Student: A proline sits exposed among arginines on a helix of this RelE/ParE family toxin, a type II toxin-antitoxin protein from Pseudomonadota. That is our target, and its sequence is: MIRSFGDAWTKRLFDDEVVKRFQGIARPAKRKLEGLNAAHRLNDLAVPPSNRLERLQGRLKDFHSIRVNGQWRIIFRWIEGEPHEVQLLDHHR

The starting minibinder is: SLEEMFEDLKSRLPGKVAEEFVKLIEEIERIVKNNPIDKDDPDYQEEKKKLTHKLEKKLDKFLAKNIDLISDELYDDIEEKFLPLIEELIKNQ

Predicted structure:
Amino acid sequence: MIRSFGDAWTKRLFDDEVVKRFQGIARPAKRKLEGLNAAHRLNDLAVPPSNRLERLQGRLKDFHSIRVNGQWRIIFRWIEGEPHEVQLLDHHR
Amino acid sequence: SLEEMFEDLKSRLPGKVAEEFVKLIEEIERIVKNNPIDKDDPDYQEEKKKLTHKLEKKLDKFLAKNIDLISDELYDDIEEKFLPLIEELIKNQ
């Protein structure tokens, strides 16, 4: 179950609010957030393969990533079996 | 088969969106054909990633434009099947 969000926009999206910056991606991103919220193990998120589950490097080395599409990904920390600091990010920025 | 996958996806799209999908696939095929990648090149995987990313951007635009005309199930099916399609096209250059 998601325990915290890394920004207010991602929290609002998860709460089914309209978020202008996520226009065009809100529905598929919400479905990915629901999958993250339901995950019992980190490796559950390796399915489907299009998630491209990976651990990030550098400044974000404690974060994992799942793909929403070629432009957007969701990052999160996996702490005590649960996702924390969940953020929907524009990879092209 | 690849043809069966394409025809299934196409048949599930509204008429005008299906026409746009056909044009998208034709453009992708042309781009792959015009950008051959040497399988013996030590940079093969990196070049494949660059080409795949370029093609993902085109899919992203198509899906964002038509998001309200595509069911959530069909959207996710297209996302899941796109990478295998691209890999098969690059493999068969």
């Amino acid at each position: 179950m998601i325990r915290s969000f890394g920004d207010a926009w991602t929290k609002r999206l998860f709460d089914d609010e309209v978020v202008k910056r996520f226009q065009g991606i809100a529905r598929p991103a919400k479905r990915k957030l629901e999958g993250l919220n339901a995950a019992h193990r980190l490796n559950d998120l390796a399915v489907p393969p299009s998630n491209r589950l990976e651990r990030l490097q550098g400044r974000l080395k404690d974060f994992h990533s799942i793909r929403v599409n070629g432009q957007w990904r969701i990052i999160f920390r996996w702490i005590e079996g649960e996702p924390h600091e969940v953020q929907l990010l524009d990879h092209h920025r | 088969s690849l043809e069966e996958m394409f025809e299934d996806l196409k048949s599930r799209l509204p008429g005008k969106v299906a026409e746009e999908f056909v044009k998208l696939i034709e453009e992708i095929e042309r781009i792959v054909k015009n950008n051959p990648i040497d399988k013996d090149d030590p940079d093969y995987q990196e070049e494949k990633k660059k080409l795949t990313h370029k093609l993902e951007k085109k899919l992203d635009k198509f899906l964002a434009k038509n998001i309200d005309l595509i069911s959530d199930e069909l959207y996710d099916d297209i996302e899941e099947k796109f990478l295998p399609l691209i890999e098969e096209l690059i493999k068969n250059q």

How do they meet?

Tutor: The structures, and whether each change helps or hurts binding, are computed predictions with no measurement to confirm them. The binder uses its third and fourth helices and the loop between them. Its Y75 rests on that proline, the target's P28, while its acidic side chains pair with the target's R27, R31, R52 and R67.

Student: Take S71E first, together with the tyrosine: S71->E/Y75->F. The binder's loop residue S71 only grazes target R27, and Y75, in helix 4, lies against P28. Is this mutant a better binder than the starting design?

Tutor: No, it's predicted to be a much poorer one, with no reliable placement on the target. Either replacement could be responsible.

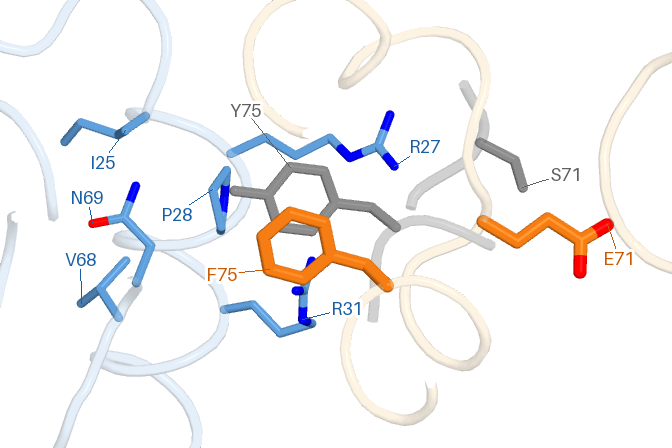
The binder's S71->E/Y75->F near target R27, P28 and R31, with old side chains gray, new ones orange and target residues blue. These views use one predicted model apiece and draw its polar contacts as dashes; the text goes by what most predictions agree on, which may be fewer bonds.

Student: Would Y75->F alone, at that P28 contact, disrupt binding?

Tutor: Yes, predicted binding is severely disrupted, and again no dependable complex forms. Phenylalanine keeps the ring, so the hydroxyl seems to matter, although the contacts don't reveal why.

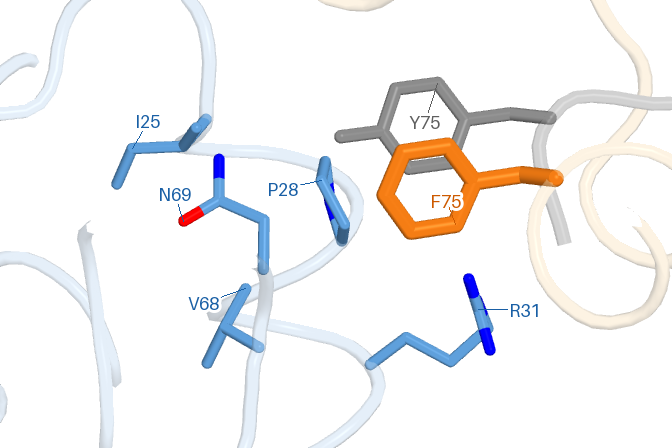
Y75->F beside target I25, P28 and N69.

Student: In helix 3, the binder's E56 forms salt bridges with target R52 and R67 and touches G70. Does E56->D improve complementarity?

Tutor: No, modelled binding worsens and the docking becomes uncertain. Aspartate keeps the charge but is one carbon shorter, so it may not reach the arginines.

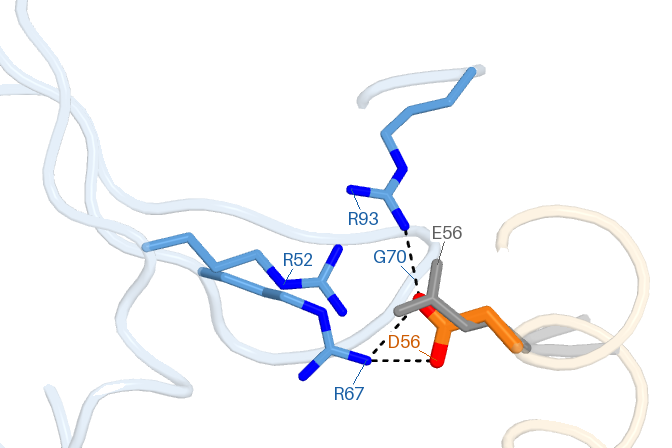
E56->D near target R52, R67 and G70.

Student: Does Y75->Q, at the position over P28, make the binder weaker?

Tutor: Yes, far weaker in the prediction, without a convincing bound arrangement. Aromatic rings stack well on proline. Since neither a bare ring nor a polar amide suffices, the site probably wants both tyrosine's ring and its hydroxyl.

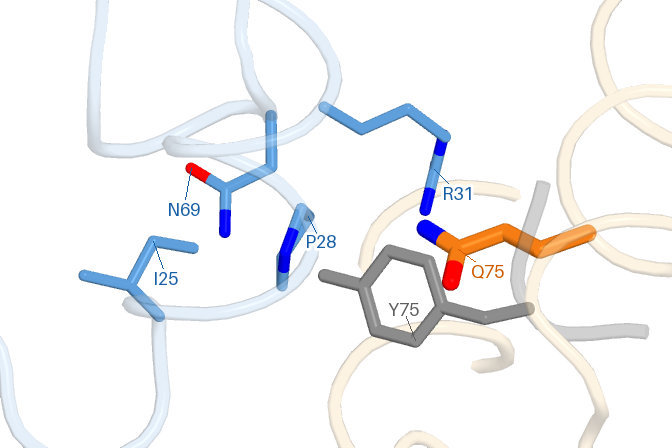
Y75->Q beside target P28 and R31.

Student: The binder's loop residue I70 hydrogen-bonds to target R27 through its backbone. Is I70->D a better binder?

Tutor: No, it's expected to be far poorer, and its position on the target is unresolved. Aspartate has the same backbone atoms, so I suspect isoleucine's hydrophobic side chain holds the loop in shape.

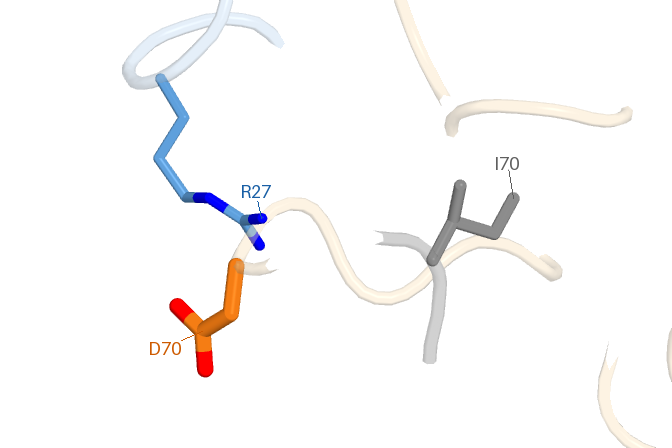
I70->D near target R27, laid onto the earlier design's pose.

Student: Consider E56->Q/D60->L/D76->W. E56 pairs with R52 and R67. D60, in helix 3, touches target N69 and hydrogen-bonds to the backbone of G70 and Q71. D76, in helix 4, pairs with R31. Would this disrupt binding?

Tutor: Yes, badly, by the prediction, which finds no trustworthy complex. Stripping acids from an arginine-rich site is a plausible cause, but we can't apportion the blame.

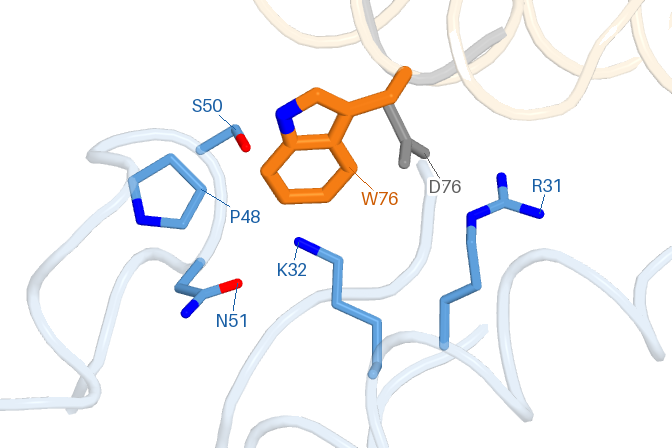
D76->W near target R31, K32 and P48, laid onto the earlier design's pose.

Student: The binder's F82, in helix 4, has no lasting contact with the target. Does F82->A improve complementarity?

Tutor: Yes, predicted binding improves, making this the best design so far. A82 doesn't touch the target either, but the binder's D60 gains a salt bridge with R67, and E87 gains one with R52. D60 loses its bond to Q71, and L83 eases off R52. Removing the bulky ring may let the helices settle differently.

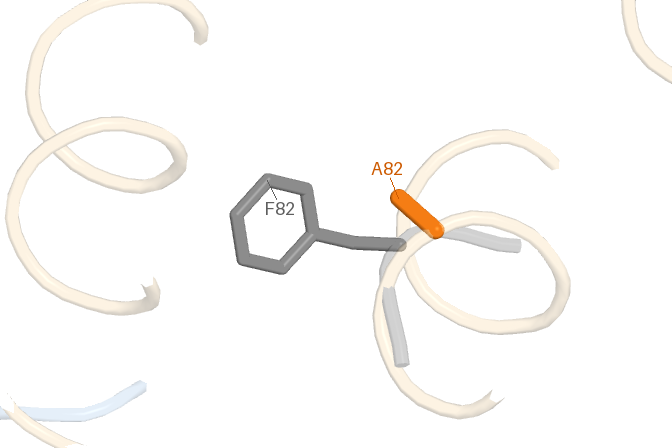
F82->A, with no target residue close enough to draw.

Student: We keep A82, then. Its neighbour L83 now just brushes target S50, R52 and R67. Does L83->E weaken binding?

Tutor: Yes, the computed loss is large, with no settled binding mode. An acid near arginines looks attractive, but it may crowd the binder's other acids or remove useful hydrophobic surface.

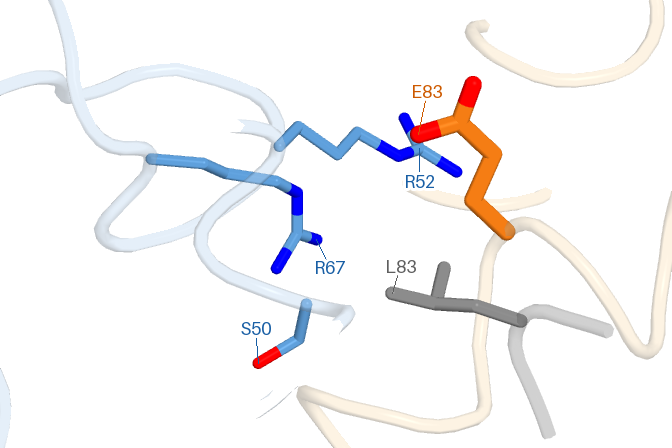
L83->E near target S50, R52 and R67, laid onto the earlier design's pose.

Student: Here E56 pairs with R52, and the binder's E79, in helix 4, pairs with R67. Is E56->Q/E79->D better than the best design so far?

Tutor: No, it's predicted to be much poorer and can't be placed with confidence. One acid is neutralized and the other shortened, which could loosen both pairings.

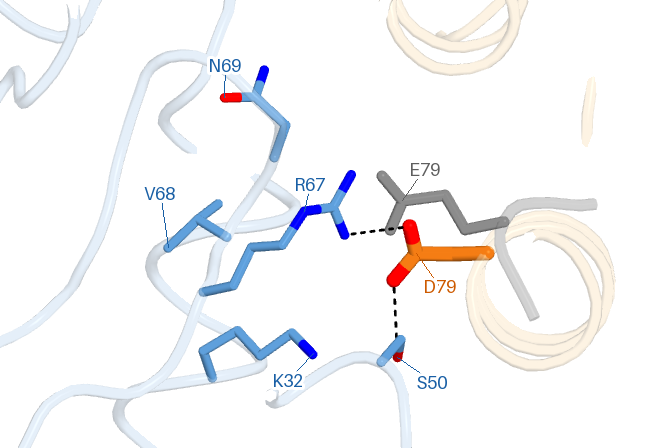
E79->D near target S50, R67 and N69.

Student: Would S71->H/E80->D/L83->F disrupt binding? S71 grazes R27, and L83 brushes S50, R52 and R67. E80, in helix 4, lies against target P48 and S50, hydrogen-bonding to the serine's side chain and backbone.

Tutor: Yes, modelled binding suffers greatly, and no clear pose emerges. Lost reach at 80 or added bulk at 71 or 83 could each contribute.

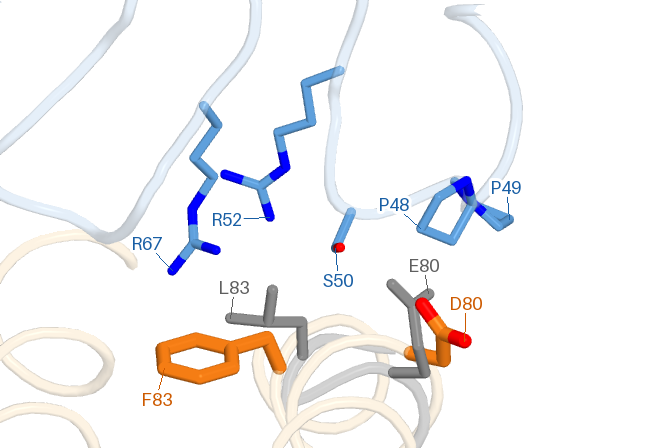
E80->D/L83->F near target P48, S50 and R52, laid onto the earlier design's pose.

Student: What about E80->D/A82->Y/N92->E? E80 holds P48 and S50, while A82 and N92, also in helix 4, make no steady contact. Does complementarity improve?

Tutor: No, predicted binding worsens. D80 still touches P48 and hydrogen-bonds to S50, but loses its snug fit against that serine and the bond to its backbone. Y82 and E92 stay clear of the target, and D60's bridge to R67 disappears. The shorter acid or the restored bulk at 82 might explain it.

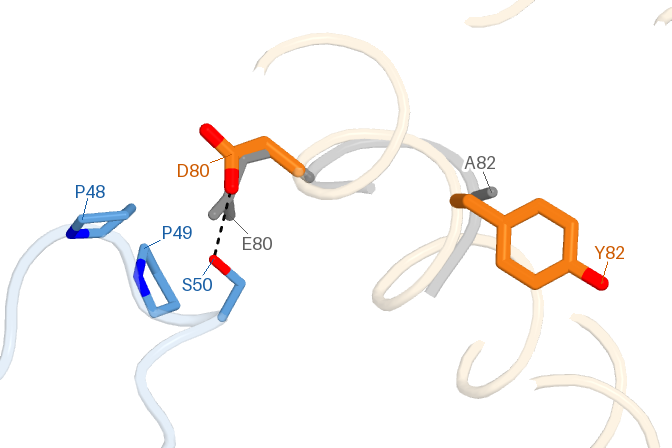
E80->D/A82->Y, with target P48, P49 and S50.

Student: In helix 3, the binder's A64 has no regular partner, while I67 touches P28 and hydrogen-bonds to R27 through its backbone. Does A64->Q/I67->E make it weaker?

Tutor: No, it's predicted to be stronger, and both replacements carry forward. Q64 lightly touches target G24, I25 and N69, and E67 skims G24, R27 and P28. An acid near R27 may help, but such faint contacts don't explain the gain or assign credit.

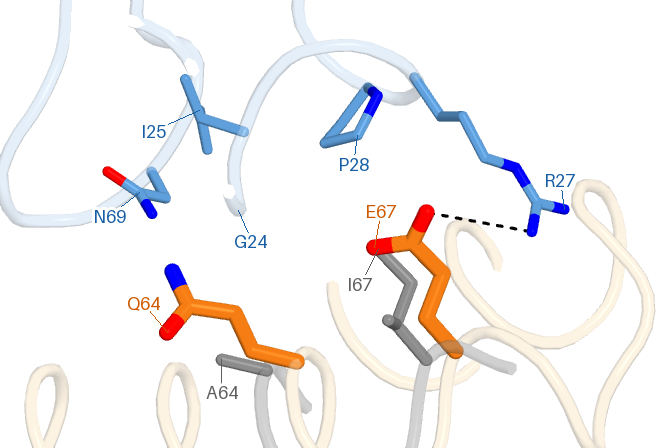
A64->Q/I67->E near target G24, I25, R27, P28 and N69.

Student: Is E67->M/Y75->K/E80->D a better binder than that? It changes the light contact around R27, the ring on P28 and the hold on P48 and S50.

Tutor: No, far poorer by the prediction, with no credible docking. Given the earlier tyrosine replacements, I suspect K75, which also brings positive charge near R31, but it isn't isolated here.

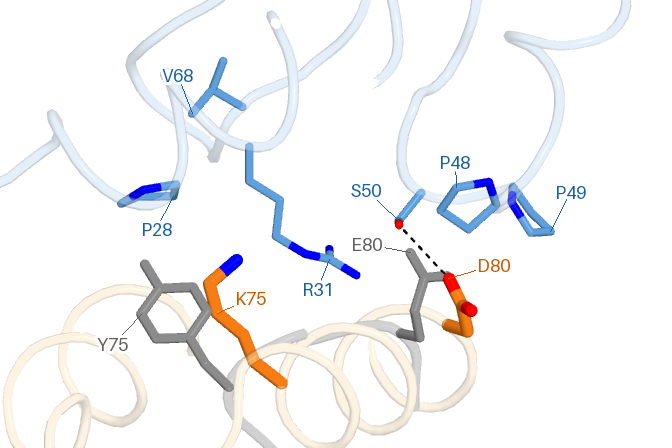
Y75->K/E80->D near target P28, R31, P48 and S50.

Student: Y75 still rests on P28 in the best design so far. Would Y75->Q disrupt binding in this background?

Tutor: Yes, the predicted disruption is again severe, and the pose is lost. The gains elsewhere apparently can't substitute for the tyrosine.

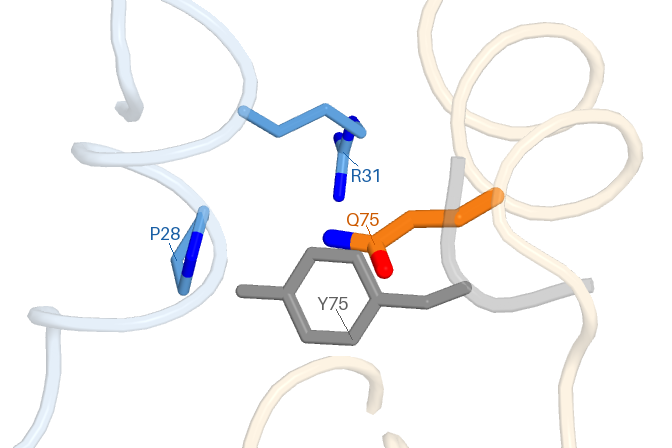
Y75->Q beside target P28 and R31.

Student: And E56 here bridges R52 and R67. Does E56->D improve the fit now?

Tutor: No, computed binding worsens sharply, leaving no reliable complex. That again suggests reach matters as well as charge.

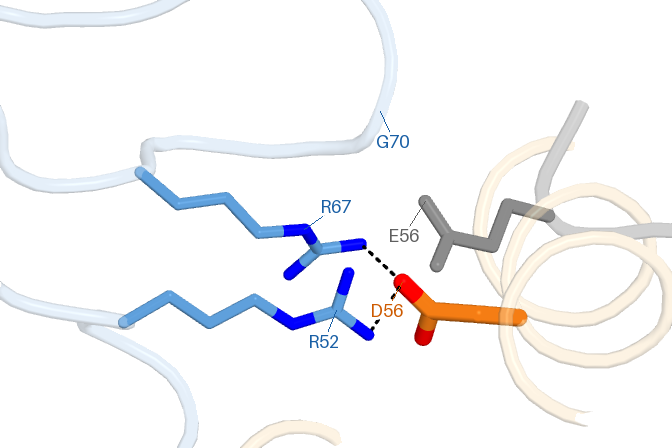
E56->D near target R52, R67 and G70.

Student: The binder's K81, in helix 4, makes no persistent target contact. Does K81->Y weaken binding?

Tutor: No, it's predicted to strengthen it, so Y81 stays. The tyrosine doesn't engage the target, and E87's bridge to R52 is actually lost, so contacts don't account for this. Shedding a positive charge might help against such a basic site.

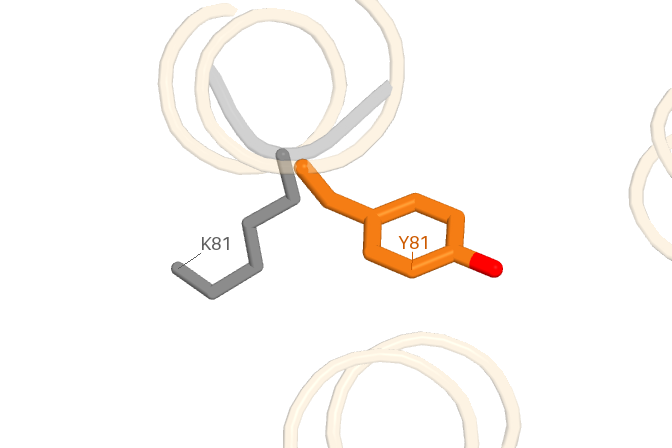
K81->Y, with no target residue within drawing range.

Student: In helix 4, D72 pairs with R27 and R31 and lies against R31, E79 pairs with R67, and L85 has no steady contact. Is D72->P/E79->Q/L85->K the better binder?

Tutor: Yes, it's predicted to be better, and becomes the best design so far. P72 rests against R31, Q79 hydrogen-bonds to R67, and K85 stays off the target. The binder's E67 gains a salt bridge with R27 in place of a backbone hydrogen bond, while D60 loses its bridge to R67. Proline often suits the start of a helix, and E67 may take over from D72, but no single replacement can be credited.

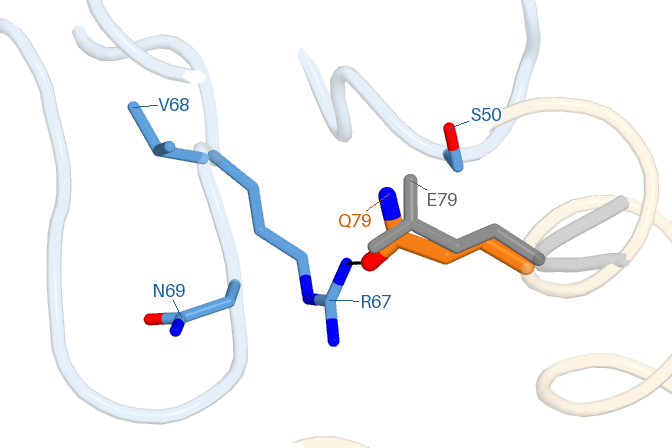
E79->Q near target S50, R67 and N69.

Student: L83 now nestles against target S50 and R67. Would L83->R disrupt binding?

Tutor: Yes, modelled binding drops steeply. R83 presses against target R52, positive beside positive, and the binder shifts. D60 picks up contacts with G70 and Q71, and Q64 with N69, but E56 loses its bridge to R67, and E67 and D68 lose theirs to R27. Repulsion probably contributes, though glutamate also failed, suggesting this spot prefers an uncharged side chain.

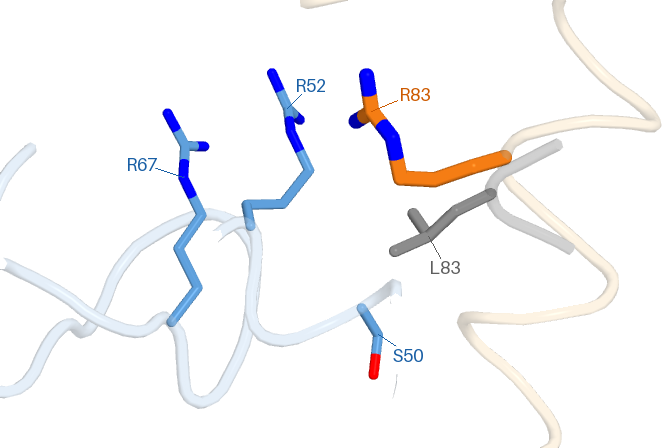
L83->R near target S50, R52 and R67.

Student: Which design is best overall?

Tutor: The one carrying A64->Q/I67->E/D72->P/E79->Q/K81->Y/F82->A/L85->K. It's predicted to bind far better than the start, with a confidently modelled interface in which E87 again pairs with R52. Its sequence is: SLEEMFEDLKSRLPGKVAEEFVKLIEEIERIVKNNPIDKDDPDYQEEKKKLTHKLEKKLDKFLQKNEDLISPELYDDIQEYALPKIEELIKNQ

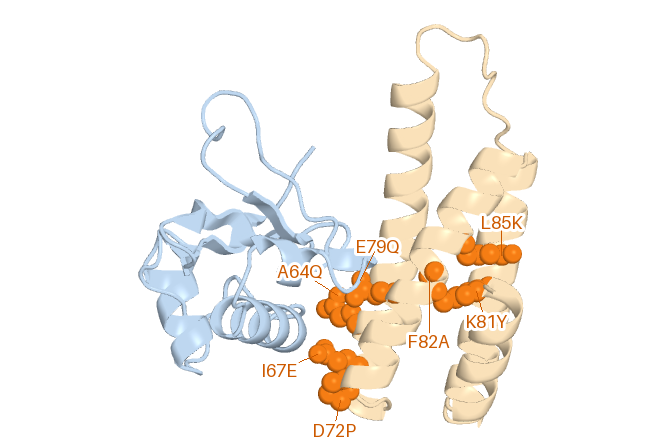
The final complex, with the target pale blue, the binder pale orange and side chains that differ from the start as orange spheres.

Student: So what does this target want from a binder?

Tutor: The predictions favor tyrosine at binder position 75 over target P28, and a full-length glutamate at 56 reaching R52 and R67. They favor leucine at 83 against S50 and R67, and isoleucine at 70 in the loop. Glutamate at 80 fits P48 and S50 more fully than aspartate, though that replacement never appears alone.

Around these, the best design sets acids against arginines: E67 and D68 at R27, D76 at R31 and E87 at R52, with D60 bonding to the backbone of G70. Not every salt bridge is needed, since P72 and Q79 work as part of a combined change. Away from direct contact, alanine at 82 and tyrosine at 81 are each favored.

The predictions argue against replacing Y75, even with phenylalanine, shortening E56, putting aspartate at 70, or placing either charge at 83.